Biochemist: I'd like to understand the surface this nanobody covers on ThiS, the sulfur carrier protein of thiamine biosynthesis, from Desulfopila aestuarii. Both chains are numbered sequentially, without antibody numbering.

The target is MKWIQLSRFDQAMQVRVKLLGILPSFYTGPYTEAGLDLDIPTGSTIKDLVEMLGIPRERVAIVTINNMLARAGDCIPEDGIIKLMHSIAGG

The starting nanobody is EVQLVESGGGLVQAGGSLRLSCVASGITISNKNLAWYRQPPGNERDWVATILRRGTSYADSVKGRFTVSRDNAKNTLYLQMNSLEPEDTATYYCWDHKHEIWGQGTLVTVSS

Predicted starting complex, target first:
């Protein structure tokens, strides 16, 4: 009858992620100010991205997508430039 | 104790393919962020690829030729290397950032 190709639901997209402050220390890999080029599932949200990177949620205070303030539930667009800024909570 | 053991290296002609394995013990690799690095003869270790819970990243020099993956049932990380070039000659290591451990490495030699 029908088979729904799981691969079409698992499509990936490329994004660039910039990590400020101490956030690069959580990433498994090198980091430079050019940012990270990641292949992540289409439809991923900011919350998904933070979890993927292994960054504790409490360490992220401000997020932008293409220089616009964003929230945890926002979907990330293809070729998006995401900036994560650390929390200065208590310091 | 946590250990990472790489295997699958060897001698291969340029244009050939190899699949490297990294078997983990003492940790479960599902949902872990892991990476492959390589050390060319006489050089420092260079990053190759990172696998995240649901994402990947590759060094520009290997994009399109190398694919990182994992098999949670076998607790094993893989690196599929296609279209190998002599510049890919190196000892390849898997890396677990959280525990700050390396494997012992597996040598890949690509001849022209």
């Amino acid at each position: 009858m029908k088979w729904i190709q799981l691969s079409r639901f698992d499509q990936a997209m490329q994004v660039r992620v910039k990590l400020l402050g101490i956030l690069p220390s959580f990433y498994t890999g090198p980091y430079t100010e050019a940012g990270l080029d990641l292949d992540i599932p289409t439809g991923s949200t900011i919350k998904d991205l933070v979890e993927m990177l292994g960054i504790p949620r409490e360490r992220v205070a401000i997020v932008t997508i293409n220089n616009m303030l964003a929230r945890a539930g926002d979907c990330i667009p293809e070729d998006g430039i995401i900036k994560l800024m650390h929390s200065i909570a208590g310091g | 104790e946590v250990q990472l053991v790489e295997s699958g290296g060897g001698l291969v002609q340029a244009g050939g393919s190899l699949r490297l394995s990294c078997v983990a013990s003492g940790i479960t690799i599902s949902n872990k962020n892991l990476a492959w690095y390589r050390q060319p003869p006489g050089n420092e270790r260079d990053w190759v690829a990172t696998i995240l819970r649901r994402g990947t990243s590759y060094a520009d020099s290997v994009k399109g030729r190398f694919t990182v993956s994992r098999d949670n049932a076998k607790n094993t990380l893989y690196l599929q290397m296609n279209s190998l070039e002599p510049e890919d000659t190196a000892t390849y290591y898997c890396w677990d950032h959280k525990h700050e451990i390396w494997g012992q490495g597996t040598l890949v030699t690509v001849s022209s």

Structural biologist: It covers a target strand running from D37 to P41, a helix bearing E51, M52 and L53, and the stretch from S25 to P30. The nanobody's CDR2 makes most of the contacts, helped by N33 in CDR1, H97 in CDR3 and some framework. All the structures and binding effects here come from computation, not measurement.

Biochemist: Is S57G, in CDR2, a neutral change as far as predicted binding goes?

Structural biologist: No, it's strongly detrimental. The nanobody's S57 hydrogen-bonds to the backbone of target D37, and with glycine there is no reliable model of the complex. Losing the hydroxyl and loosening the chain could both contribute. We keep serine.

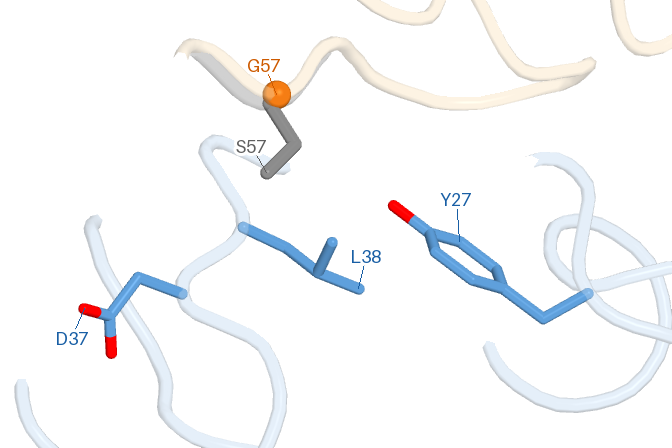
S57G laid onto the earlier design's pose near target Y27, D37 and L38, with the old side chain gray, the new one orange and target residues blue. Dashes in these pictures mark polar contacts in a single prediction; only those that persist from model to model count as bonds in the text.

Biochemist: Does T56S, next door, leave the target bound more firmly than the starting design does?

Structural biologist: Yes, more firmly, by the prediction. Either residue makes a backbone-to-backbone hydrogen bond with target D39, so the contacts don't explain why dropping a methyl group helps. This candidate becomes the working design.

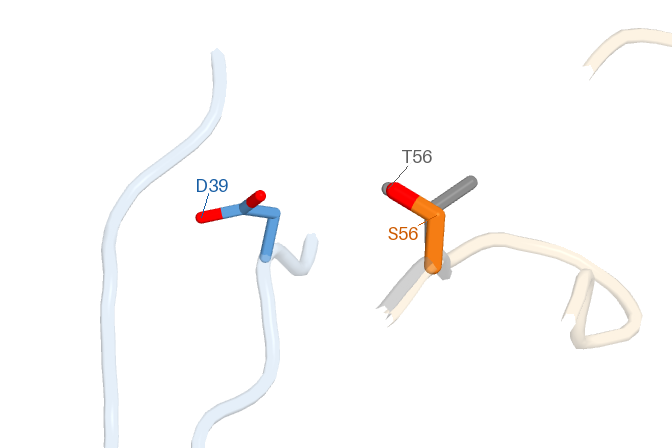
T56S beside target D39.

Biochemist: What do R54Y and S57T together do to affinity?

Structural biologist: They're predicted to reduce it sharply. In the working design, R54 of CDR2 rests against target P41 and M52, while S57 bonds to the backbone of target D37. The candidate can't be placed with confidence, and this pair alone can't tell us which mutation is responsible. Neither is kept.

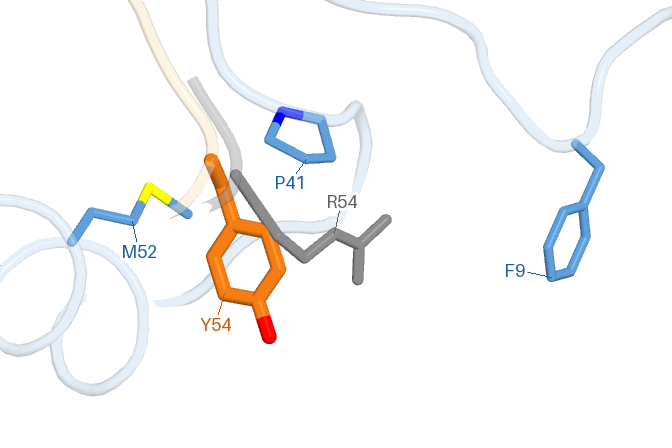
R54Y with target F9, P41 and M52.

Biochemist: Do T28S and L34Y, both in the nanobody's CDR1, improve binding?

Structural biologist: Yes, they're expected to, and both join the working design. The nanobody's residue 28 has no consistent contact with the target before or after, and residue 34 only grazes the target's own T28, whether leucine or tyrosine. The contacts leave the gain unexplained, and neither mutation can take the credit alone.

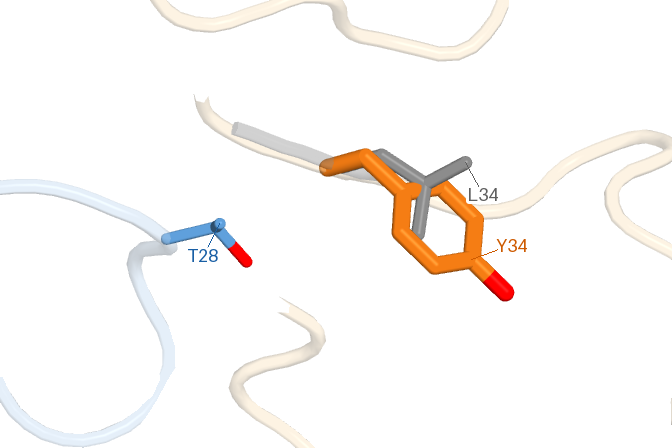
L34Y near target T28.

Biochemist: Is G55A, back in CDR2, neutral for binding?

Structural biologist: No, it's detrimental in the model. Glycine just brushes target D39 and I40. Alanine sits against I40, and the nanobody's L52 picks up target Y27 and L53, so added contact needn't mean a better design. Perhaps the loop needs a backbone shape that glycine adopts more easily. Glycine stays.

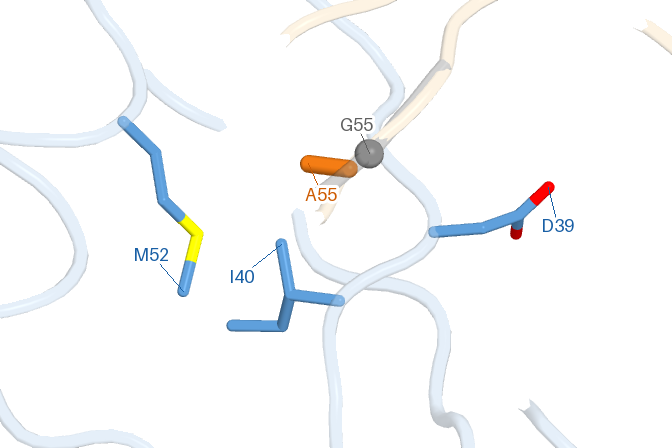
G55A among target D39, I40 and M52.

Biochemist: I'm curious whether S57T by itself holds the target more firmly than the working design does.

Structural biologist: No, far less firmly, as computed. Serine's bond to the backbone of target D37 gives way to a complex too uncertain to interpret. Threonine still has a hydroxyl, so I suspect its extra methyl fits poorly. That could also account for the earlier result with R54Y. We retain S57.

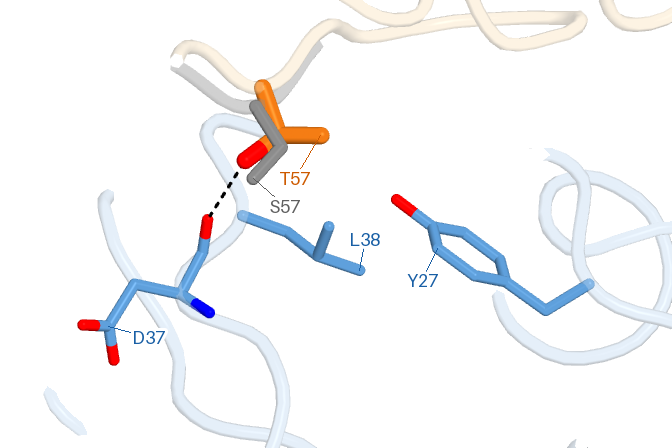
S57T near target Y27, D37 and L38.

Biochemist: A basic question, but what does L52M in CDR2 do to affinity?

Structural biologist: It reduces the predicted affinity. The nanobody's leucine nestles against target L38 and M52, a hydrophobic patch. Methionine keeps those partners and reaches target L53 too, but a longer, more flexible chain may cost more to hold still than that contact repays. Leucine remains.

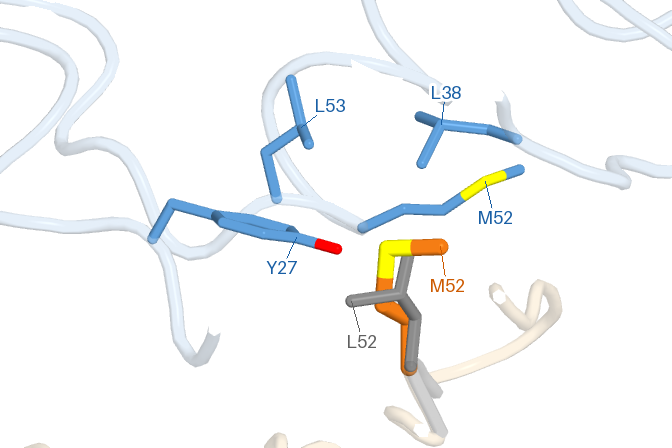
L52M among target Y27, L38, M52 and L53.

Biochemist: Does N33Y, in CDR1, improve binding?

Structural biologist: No, it makes modelled binding much worse. The asparagine hydrogen-bonds to the backbone of target M52, near the end of the helix, where carbonyls often lack partners. Tyrosine yields no trustworthy arrangement of the two proteins. A bulky ring probably can't stand in for the small amide, so N33 stays.

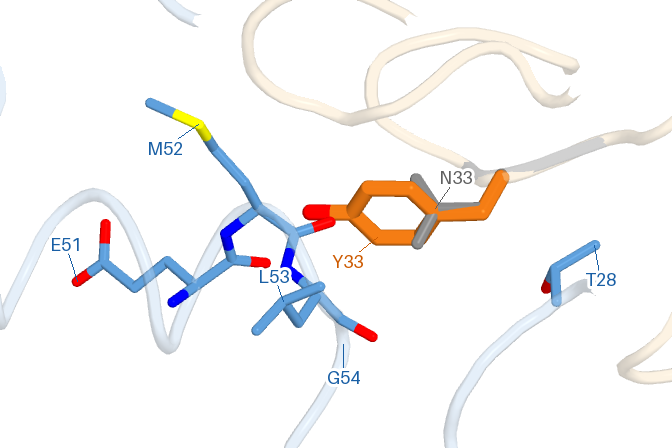
N33Y laid onto the earlier design's pose near target T28, E51, M52, L53 and G54.

Biochemist: With the CDR1 mutations now present, is the pair R54Y and S57T neutral?

Structural biologist: No, it's predicted to be detrimental, and we leave it out. This time there is a complex to inspect. Tyrosine keeps arginine's contacts with target P41 and M52, but not the salt bridge it makes with target D48 in this working design. Threonine loses the bond to target D37 and only skims Y27, D37 and L38. The nanobody's S56 also loses its backbone bond with target D39, and its T50 parts from target Y27. The fit along the strand seems to loosen, though either mutation could contribute.

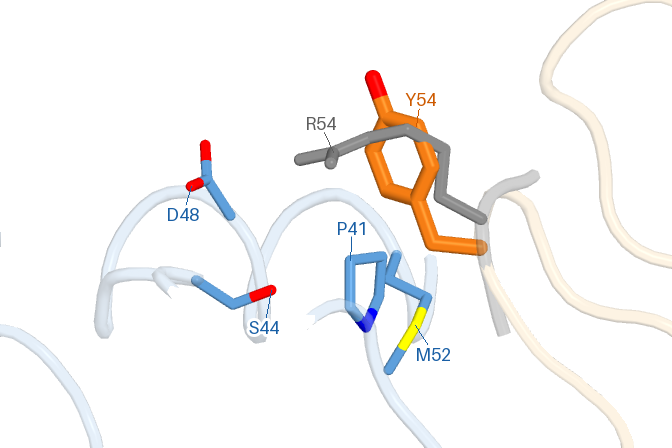
R54Y with target P41, S44, D48 and M52.

Biochemist: Would R54V leave the target bound more firmly than the working design does?

Structural biologist: No, much less firmly, according to the prediction. Valine still touches target P41, but both the contact with target M52 and the salt bridge to D48 disappear. It's probably too short to span the site. Arginine is retained.

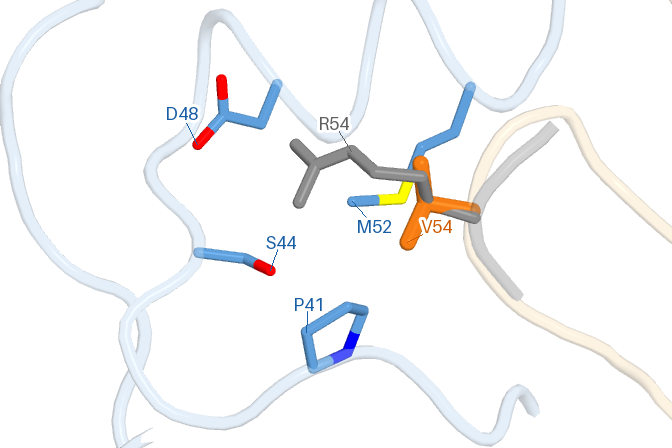
R54V with target P41, S44, D48 and M52.

Biochemist: What do S56T and Y58R, both in CDR2, do to affinity?

Structural biologist: They raise the computed affinity, and both enter the working design. Position 56 returns to threonine, with its backbone bond to target D39 intact. Position 58 is only marginally in touch with D39, before and after. A positive charge near that aspartate could help, but the contacts don't establish it, and the mutations aren't separated.

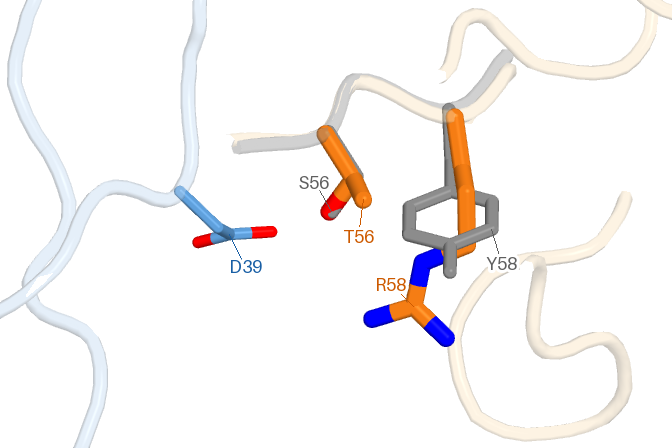
S56T and Y58R beside target D39.

Biochemist: Do L52G and R58L improve binding?

Structural biologist: No, they're expected to make it far worse. Glycine removes the side chain that lies against target L38 and M52, while leucine removes the charge near target D39. No dependable binding mode emerges. An emptied hydrophobic patch is a plausible cause, but I can't divide the loss between them. Both are dropped.

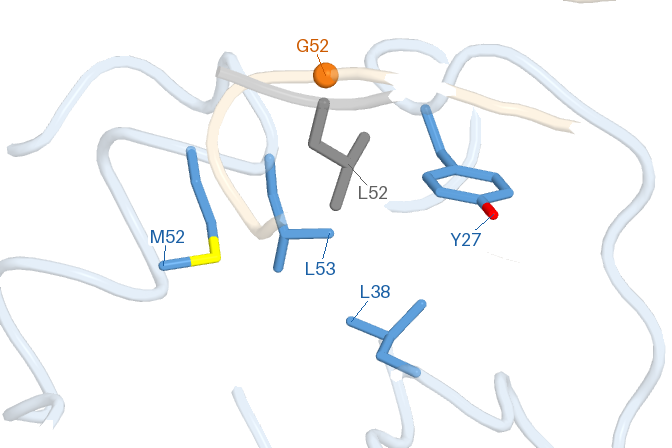
L52G laid onto the earlier design's pose near target Y27, L38, M52 and L53.

Biochemist: Is R54Y on its own a neutral change?

Structural biologist: No, it's beneficial in the prediction, and it joins the working design. Tyrosine lies against target P41 and M52 as arginine does, although the salt bridge to target D48 goes, as does a bond from the nanobody's N33 to the backbone of target L53. Aromatic rings suit proline and methionine. Since valine also loses the salt bridge and fares badly, I infer that covering both residues matters more than charge. This also points toward S57T as the trouble in the earlier pairs, though the backgrounds differ.

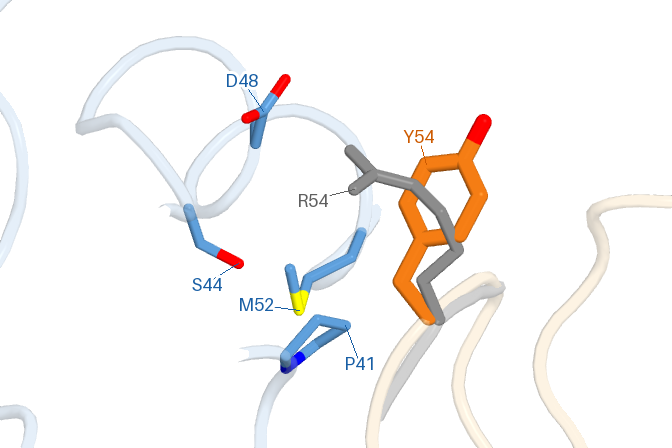
R54Y with target P41, S44, D48 and M52.

Biochemist: With that tyrosine beside it, does G55A give a firmer hold than the working design has?

Structural biologist: No, the modelled hold is far weaker. Glycine lightly touches target D39, I40 and M52. Alanine again presses on I40, and the nanobody's L52 again gains target Y27 and L53, but now its R53 loses contact with target M52. The methyl may nudge the loop out of its preferred seat. We keep glycine.

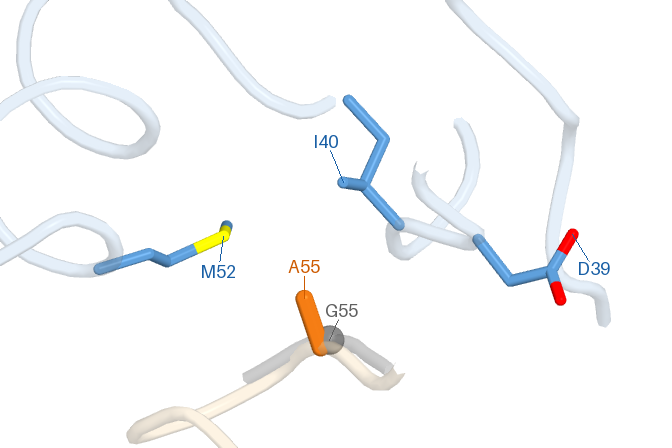
G55A among target D39, I40 and M52.

Biochemist: What does combining L52M with S57T do to affinity?

Structural biologist: It's predicted to reduce it greatly. The mutations alter both the leucine against target L38 and M52 and the serine bonded to target D37, and the candidate's position on the target is unresolved. Each is unfavorable alone in an earlier background, and nothing suggests they compensate for one another. Neither is adopted.

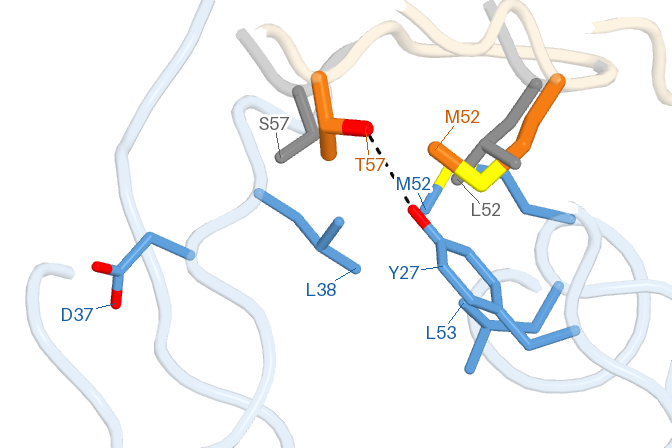
L52M and S57T near target Y27, D37, L38, M52 and L53.

Biochemist: Does L52M alone improve binding in the current working design?

Structural biologist: No, it makes computed binding much worse. As before, methionine adds target L53 to leucine's contacts with target L38 and M52. The site seems to prefer leucine's compact, branched shape, though the contacts don't show why the penalty is larger here. Leucine stays.

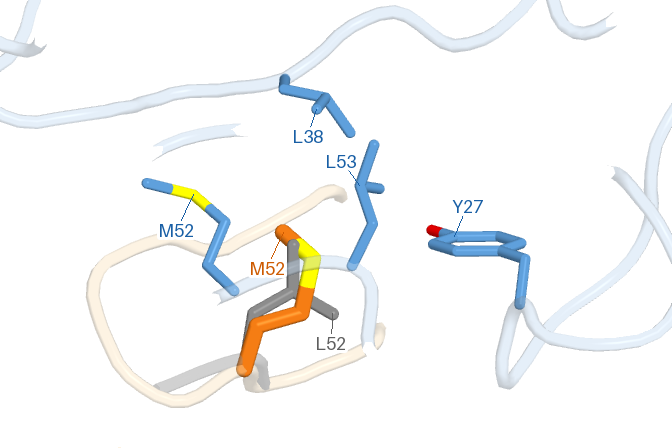
L52M among target Y27, L38, M52 and L53.

Biochemist: Which design comes out best overall?

Structural biologist: The working design, carrying T28S, L34Y, R54Y and Y58R, with position 56 back at threonine. It's predicted to bind far better than the start, with a confidently modelled interface in which its R58 now forms a salt bridge with target D39.

Its sequence is EVQLVESGGGLVQAGGSLRLSCVASGISISNKNYAWYRQPPGNERDWVATILRYGTSRADSVKGRFTVSRDNAKNTLYLQMNSLEPEDTATYYCWDHKHEIWGQGTLVTVSS

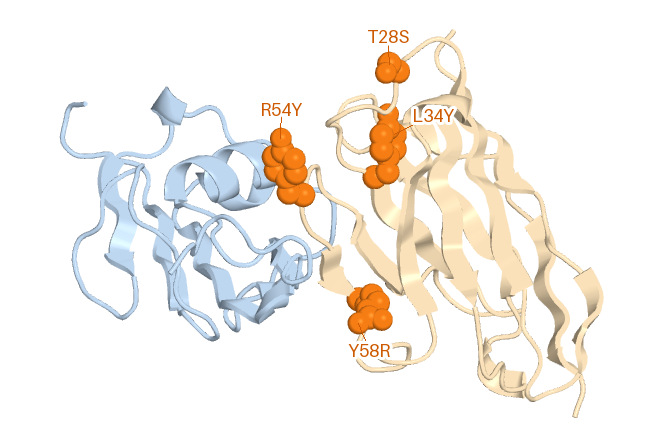
The whole final complex, with the target pale blue, the nanobody pale orange and side chains that differ from the start as orange spheres.

Biochemist: So what does this target want from a binder?

Structural biologist: The predictions favor a closely fitted CDR2. That means leucine at 52 against target L38 and M52, tyrosine at 54 across target P41 and M52, and glycine at 55. Along the target's strand, they favor threonine or serine at 56, whose backbone bonds to D39, and serine at 57 for the backbone of D37. In CDR1, asparagine at 33 suits the backbone of target M52. The best design also has S28 and Y34 there, for reasons its contacts don't reveal.

Arginines at 53 and 58 meet target E51 and D39, although neither one's contribution is isolated. The nanobody's W47 lies against target P30, its T50 against Y27 and T28, and its H97 against T28 and the backbone of S25, but those three positions are never varied.

The predictions argue against a bulky ring at 33, methionine at 52, a short side chain like valine at 54, alanine at 55, and glycine or threonine at 57. Extra contact is a poor guide on this surface, since both G55A and L52M add some and still weaken predicted binding.